Target, a bacterial VRR-NUC domain-containing protein (possibly a single domain of it): MRERDIQALIKQYLQLKGWFVVKIHQSLGSYRGIADLYALKDGEHVWIEVKTPKGRTSKYQERFKEEIESHGGRYIVARGIEDLQKAGL

Starting nanobody (VHH), numbered sequentially along the chain rather than by an antibody scheme: QVQLVESGGGLVQPGGRLRLSCAASGFDSNNFLMQWYRQSPGTERELVAAILTLTGITDYGDSVKGRFTISRDNAKTTVYLEMNSLKPEDTATYYCSARQDDNRYWGRGTQVTVSS

Predicted complex (target, then binder):
């Protein structure tokens, strides 16, 4: 299963659970390492980085994660719906 | 062009049952989010039930848990809402909605009236 397919499934799952989900399209002006998805529900914000089962986060993605978490944000690496369920989503 | 067609609404007595159908056409895959919403005059649309058509994962609004069941028939690209133990409070126009990618589609709605 391609990363794109996993991302679509994750987006639809979050929508089923009531989240407003935005896909982040990277461009020249984007923050380096920015996550694939942003989700909002009842004032709660979550950034989601989507990976294949064998995919690893880059150094830039690790730095983005650190920035989000150090500012009180929530960041999840998801390889499928199970990772979201484990995180309580 | 995506189309959603609801059917199965009608007049039923309290405690009765109905099955709503939503026939979907024009989608390029069987991977989409199907939802049932309902709305009474003067109220906001309320999410009733949802299903991910690829995985079969479901979710329900609190007011219908245990009474309503959403299901799918991917061979016919149809989603069903089985409604049991109907109450006057369930009276509403029921809408089928589908989401795929960044798009959302709505059916025209079907009326359900629960009254003696």
């Amino acid at each position: 299963m391609r990363e794109r397919d996993i991302q679509a499934l994750i987006k639809q799952y979050l929508q089923l659970k009531g989240w407003f989900v935005v896909k982040i399209h990277q461009s020249l002006g984007s923050y380096r390492g920015i996550a694939d998805l942003y989700a909002l529900k009842d004032g709660e914000h979550v950034w989601i980085e989507v990976k294949t089962p064998k995919g690893r986060t880059s150094k830039y993605q690790e730095r983005f994660k650190e920035e989000i978490e150090s500012h009180g944000g929530r960041y999840i690496v998801a390889r499928g719906i199970e990772d979201l369920q484990k995180a309580g989503l | 062009q995506v189309q959603l067609v609801e059917s199965g609404g009608g007049l039923v007595q309290p405690g009765g049952r109905l099955r709503l159908s939503c026939a979907a056409s024009g989608f390029d895959s069987n991977n989409f989010l199907m939802q049932w919403y309902r709305q009474s005059p003067g109220t906001e649309r309320e999410l009733v039930a949802a299903i991910l058509t690829l995985t079969g994962i479901t979710d329900y609004g609190d007011s219908v848990k245990g009474r309503f069941t959403i299901s799918r028939d991917n061979a016919k690209t149809t989603v069903y809402l089985e409604m049991n133990s109907l109450k006057p409070e369930d009276t509403a126009t029921y809408y089928c909605s589908a989401r795929q990618d960044d798009n959302r589609y709505w059916g025209r709605g079907t009326q359900v009236t629960v009254s003696s």

The site was mostly helical, combining the target's hydrophobic Y13, L16 and I81 with its polar K11, Q12, Q15 and K17. The starting binder reached it through N31 and L33 in CDR1, A50, L52, I57 and D59 in CDR2, and R99 and D102 in CDR3. All structures and binding outcomes here were computed, not measured. Each candidate was made from the best design so far, the incumbent, and compared with it.

The first candidate, D102->L, replaced a CDR3 aspartate that formed a salt bridge with the target's K11. The mutation was expected to weaken binding. No reliable pose emerged, so the leucine's contacts were unknown, but losing the negative charge opposite the lysine was a plausible cause.

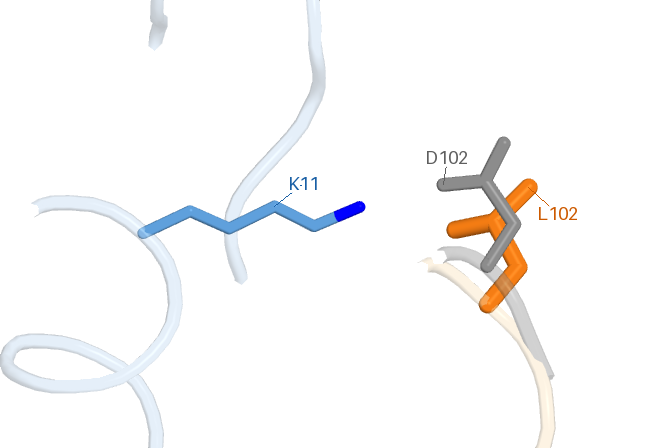
D102->L beside target K11, with the old side chain in gray, the new one in orange and the target residue in blue. Only one of the repeated predictions is pictured each time, with dashes for its possible hydrogen bonds; the description keeps to bonds found in a majority of the models.

A50->P changed a small CDR2 residue that rested against the target's L16. The modelled complex held together about as tightly as the incumbent's, and the mutation was not kept. Proline, also compact and nonpolar, preserved the contact. Binder I57 gained a contact with L16 as D59 lost its own, and binder R99 left target Q15, shifts that apparently mattered little overall.

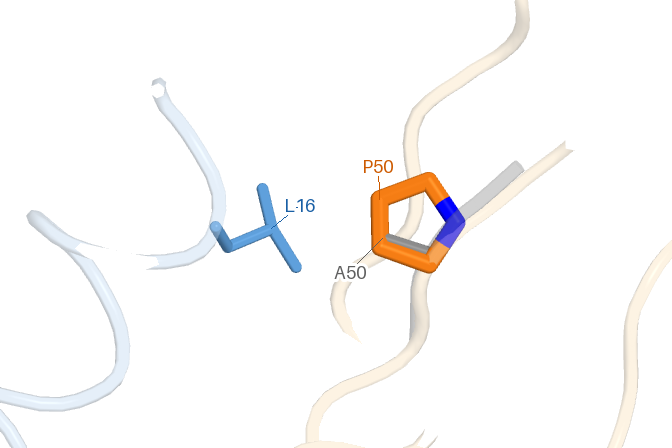
A50->P, shown with target L16.

D59->Y replaced a CDR2 aspartate that lay against target L16 and paired with the charge of K17. The variant was predicted to bind far less tightly than the incumbent. It could not be placed with confidence. Tyrosine removed the charge and added a bulky ring, and either change might have been responsible.

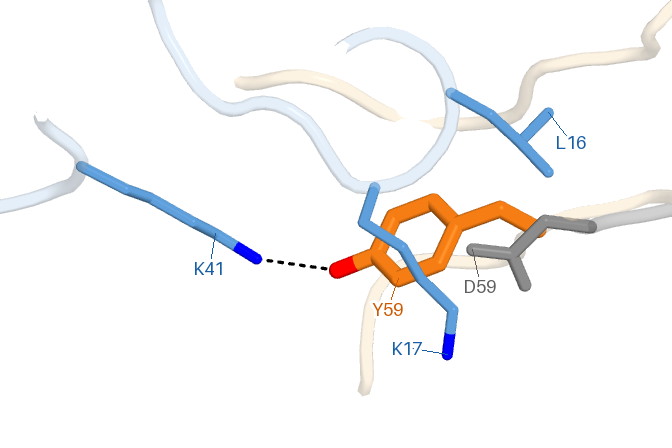
D59->Y, shown with target L16, K17 and K41.

A50->H returned to the alanine facing target L16. In the prediction, it seemed to hurt binding. There was no dependable pose to inspect, but since alanine and proline had both been tolerated, histidine was probably too large or too polar for the space beside that leucine.

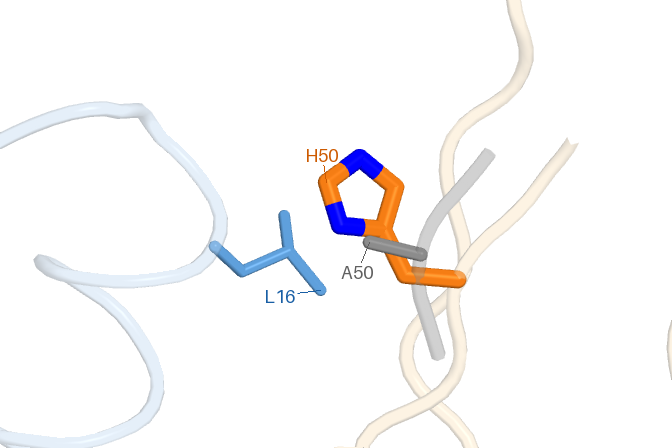
A50->H, shown with target L16.

I57->L/Q100->D altered a CDR2 isoleucine that touched target Y13 and I81, along with a CDR3 glutamine that had no consistent target contact. The pair was computed to be unfavorable for binding. The variant's pose was uncertain. Leucine's different branching might have suited the hydrophobic patch poorly, but its effect could not be separated from that of the new charge.

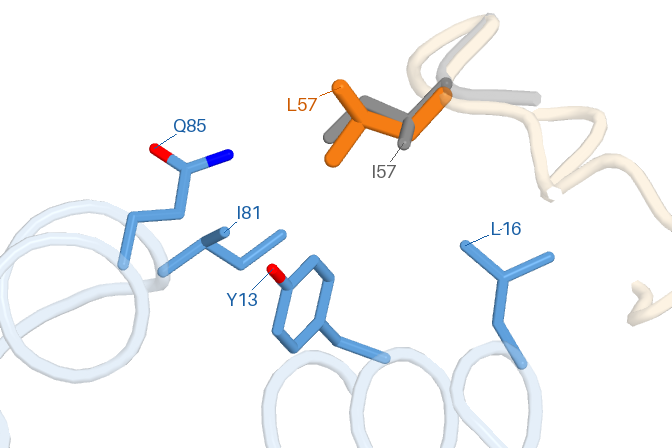
I57->L, shown with target Y13, L16, I81 and Q85.

F32->L exchanged a CDR1 phenylalanine that only grazed target Q12 for a smaller, aliphatic residue. Relative to the incumbent, it seemed to favor complex formation in the model, and it was carried forward. L32 remained marginal to the interface, but binder N31 gained a further hydrogen bond to Q12, and binder D101 gained a salt bridge with target K11 and a backbone hydrogen bond to Q15. The benefit was probably indirect, with the loops settling differently once the ring was gone.

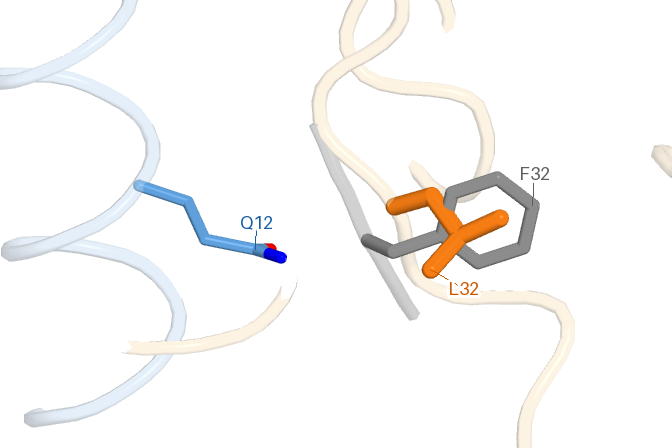
F32->L, shown with target Q12.

L32->E/L33->F changed that new leucine, at the fringe of target Q12, and its CDR1 neighbor, which packed against target Q15 and L16. The pair was expected to weaken binding greatly. Both new residues pressed on Q12, and F33 still reached Q15 and L16, but binder N31 lost its hydrogen bonds to Q12. Binder D59 shifted its packing from target L16 to K17, and D102 gained a hydrogen bond to Q15. Crowding around Q12 may have outweighed the added contacts.

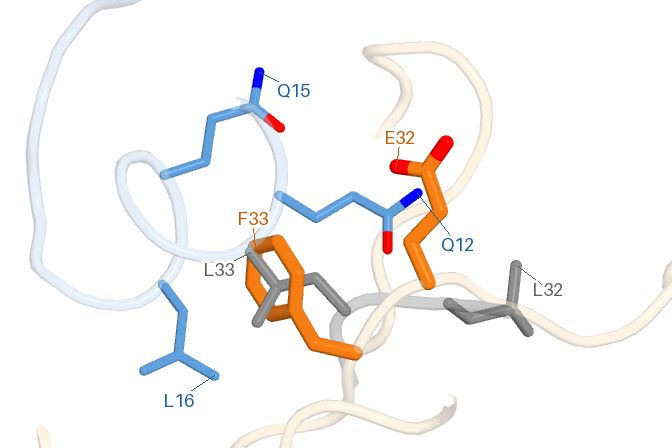
L32->E/L33->F, shown with target Q12, Q15 and L16.

L32->I/I51->K involved two peripheral residues, one brushing target Q12 from CDR1 and the other brushing L16 from CDR2. The predicted complex was much weaker than the incumbent's. Both replacements stayed peripheral, and binder I57 gained contact with L16, while D101 lost its bonds to target K11 and Q15. Either the new branching or the new charge might have disturbed how the loops were supported.

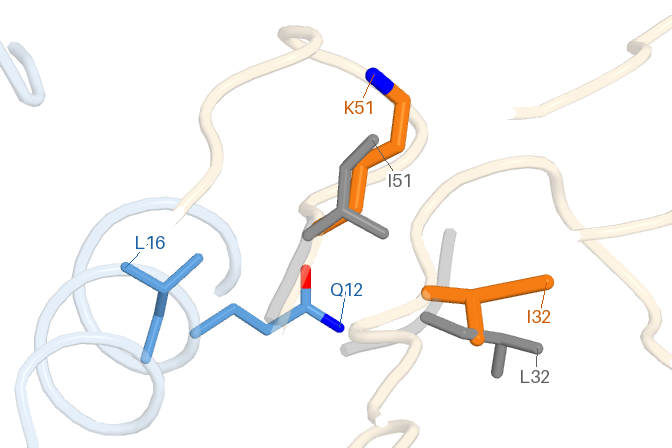
L32->I/I51->K, shown with target Q12 and L16.

I51->T/D102->S changed the same CDR2 isoleucine at the edge of target L16, plus the aspartate paired with target K11. By the model's estimate, the variant bound far less tightly than the incumbent. T51 hardly met L16, S102 hardly met K11, and binder D101 lost its links to K11 and Q15. Leaving the lysine without an acidic partner was a likely cost, consistent with D102->L, though threonine could also have contributed.

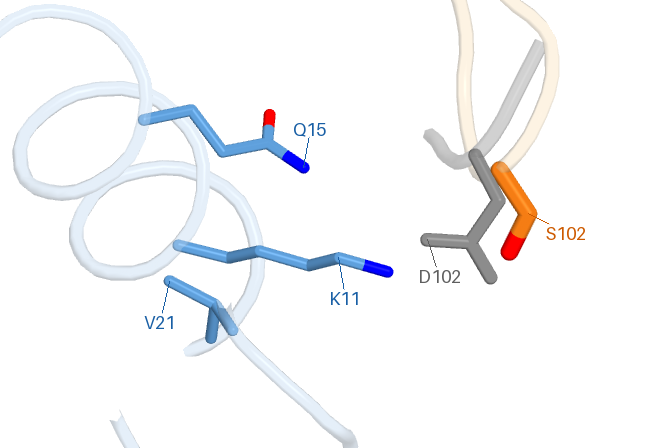
D102->S, shown with target K11, Q15 and V21.

L52->I/L54->A altered two CDR2 leucines, the first lying across target Q12, Y13 and L16 and the second just reaching L9. The pair seemed to help predicted binding, and this candidate became the incumbent. I52 touched Q12 and L16 but not Y13, A54 made no lasting contact, and binder I57 lost target I81. These contacts did not explain the gain, and neither mutation was tested alone.

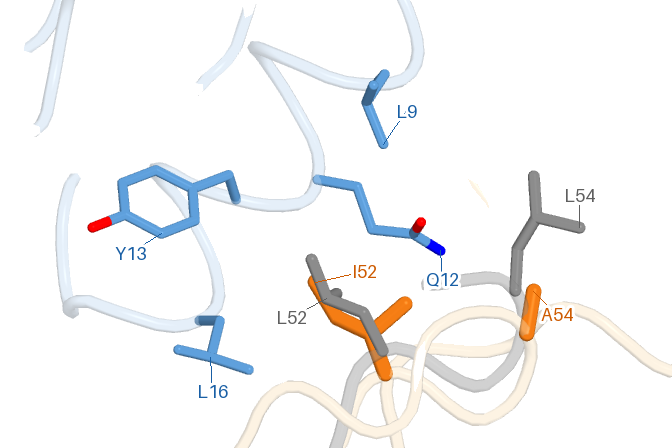
L52->I/L54->A, shown with target L9, Q12, Y13 and L16.

N31->S shortened a CDR1 residue that was hydrogen-bonded to target Q12. It was computed to be favorable for binding and was kept. Serine made both a side-chain and a backbone hydrogen bond to Q12, while binder I52 picked up target Y13 and I57 regained I81. The smaller polar group probably let CDR1 satisfy the glutamine while CDR2 sat more closely on the hydrophobic patch.

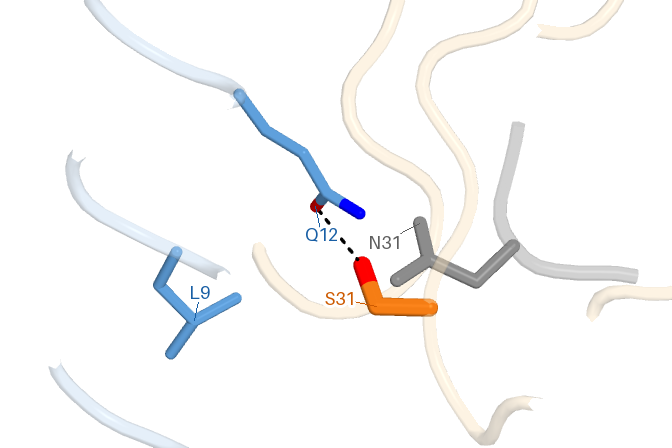
N31->S, shown with target L9 and Q12.

S31->M put a long, nonpolar side chain in place of the serine bonded to target Q12. Relative to the incumbent, it seemed to leave modelled complex formation about unchanged, so serine stayed. Methionine retained only the backbone bond to Q12, but it and binder T55 now touched target L9. Binder D101 lost its backbone bond to Q15. New hydrophobic contact may have offset the lost hydrogen bonding.

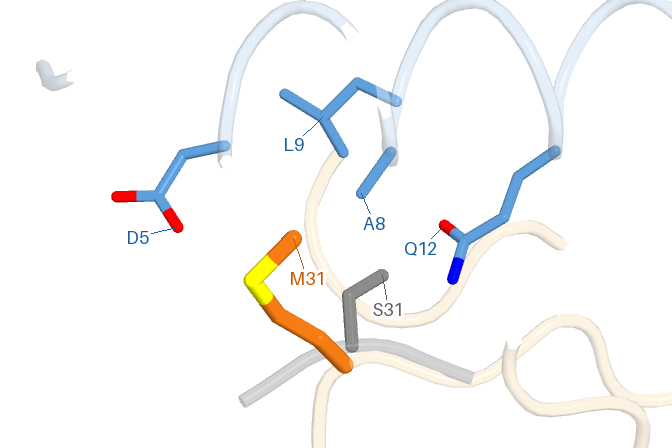
S31->M, shown with target D5, A8, L9 and Q12.

L33->I moved the branch point of the CDR1 side chain that lay against target Q15 and L16. It was expected to weaken binding sharply. Isoleucine kept both contacts, yet binder S31 lost its side-chain bond to target Q12, and I52 and I57 both came away from Y13. Branching next to the backbone may have shifted the way the whole binder sat on the helix.

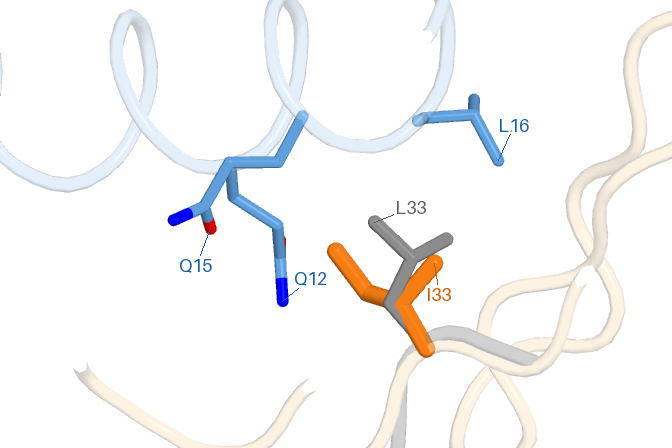
L33->I with target Q12, Q15 and L16, the old binder overlaid on the new pose.

L33->F, this time alone, placed an aromatic ring at the same position over target Q15 and L16. The computed complex was far less tight than the incumbent's. Phenylalanine added contact with Q12, but binder A50 lost L16, R99 lost Q15, and D101 lost its salt bridge with K11. Together with the isoleucine result, this suggested that the position depended on leucine's shape as well as its hydrophobicity.

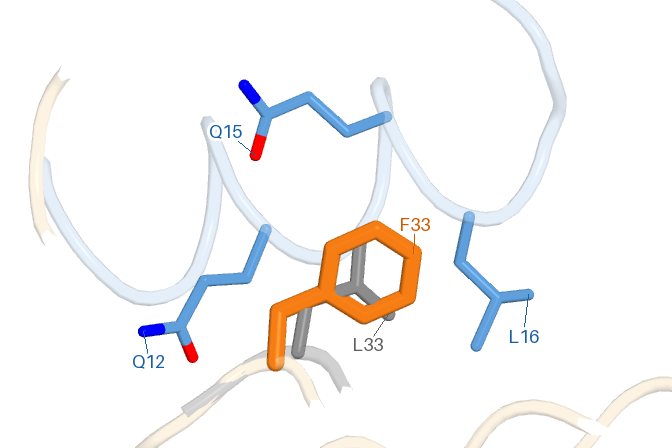
L33->F, shown with target Q12, Q15 and L16.

T58->N changed a CDR2 threonine in only glancing contact with target L16. The variant was predicted to bind about as well as the incumbent and was not adopted. Asparagine was equally peripheral, which probably explained the tolerance. The salt bridge between binder D101 and target K11 disappeared at no evident cost.

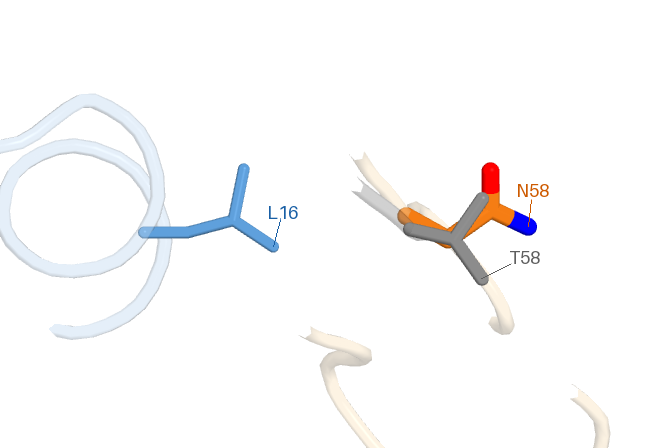
T58->N, shown with target L16.

I51->V trimmed the CDR2 isoleucine that skimmed target L16. It seemed binding-neutral in the model, and the incumbent stood. Valine skimmed L16 in the same way, and no other contacts changed. A branched hydrophobic residue probably preserved local structure, although the earlier lysine and threonine had come with other mutations and could not establish that one was required.

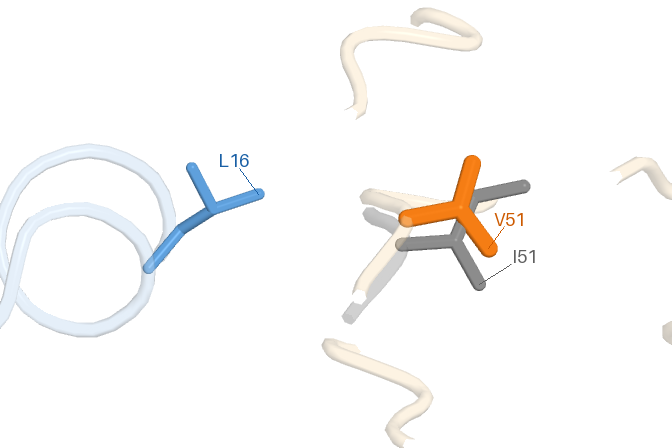
I51->V, shown with target L16.

I52->D introduced a carboxylate where CDR2 packed against target Q12, Y13 and L16. It was predicted to be strongly unfavorable for binding. No trustworthy pose was obtained. Aspartate likely gave up hydrophobic packing while bringing a charge, costly to strip of water, to a largely nonpolar surface.

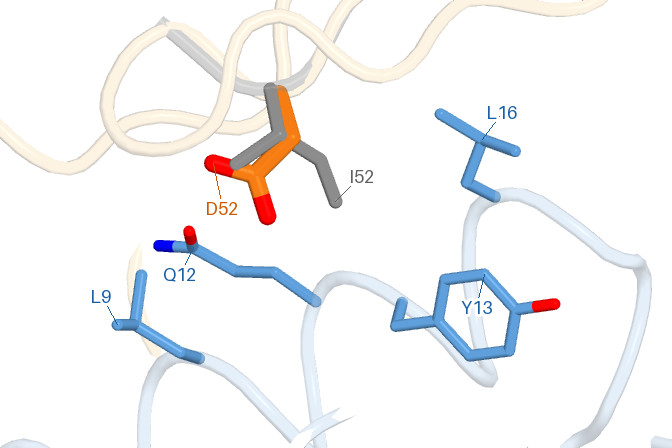
I52->D with target L9, Q12, Y13 and L16, the variant overlaid on the earlier design's pose.

R99->N shortened and neutralized a CDR3 arginine that leaned on target Q15. Relative to the incumbent, it seemed to have little effect on predicted complex formation, and it was not retained. Asparagine scarcely reached Q15, and binder D101 lost its bonds to K11 and Q15. Those interactions were apparently dispensable, or else removing a positive charge near the target's lysine made up for them.

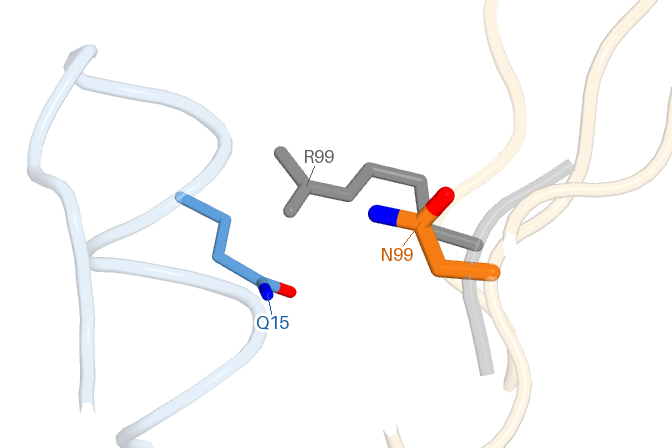
R99->N, shown with target Q15.

The best design overall carried N31->S/F32->L/L52->I/L54->A. It was predicted to bind far better than the starting nanobody, and its interface was modelled with confidence.

Final sequence: QVQLVESGGGLVQPGGRLRLSCAASGFDSNSLLMQWYRQSPGTERELVAAIITATGITDYGDSVKGRFTISRDNAKTTVYLEMNSLKPEDTATYYCSARQDDNRYWGRGTQVTVSS

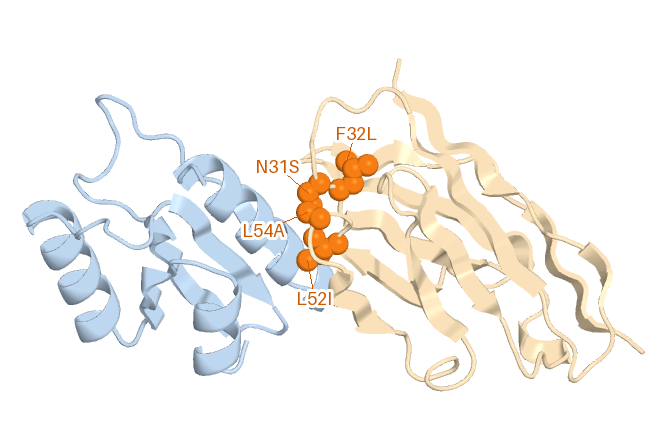
The whole final complex, with the target in pale blue, the binder in pale orange and the side chains that differ from the start as orange spheres.

Taken together, the predictions favored a binder that covered target Y13, L16 and I81 with closely fitting aliphatic side chains: leucine at 33, a compact residue at 50, and isoleucine at 52 and 57. Beside that patch, target Q12 was better served by serine than by asparagine at binder position 31, with methionine an even trade that reached target L9. Leucine was preferred to phenylalanine at 32 despite having little direct contact. Alanine at 54 was supported only in combination with isoleucine at 52.

The predictions also favored keeping aspartate at binder position 102, opposite target K11, and at 59, although in the final complex D59 touched L16 without its original salt bridge to K17. The bonds made by binder D101 seemed less important, since they vanished in several neutral candidates. Valine at 51 and asparagine at 58 or 99 were each tolerated.

The binder changes to avoid, by these predictions, were isoleucine or phenylalanine at 33, histidine at 50, aspartate at 52, tyrosine at 59 and loss of the acid at 102. Charged or polar replacements at 32, 51 and 100, and leucine at 57, also warranted caution, but appeared only in paired mutations that were predicted to weaken binding.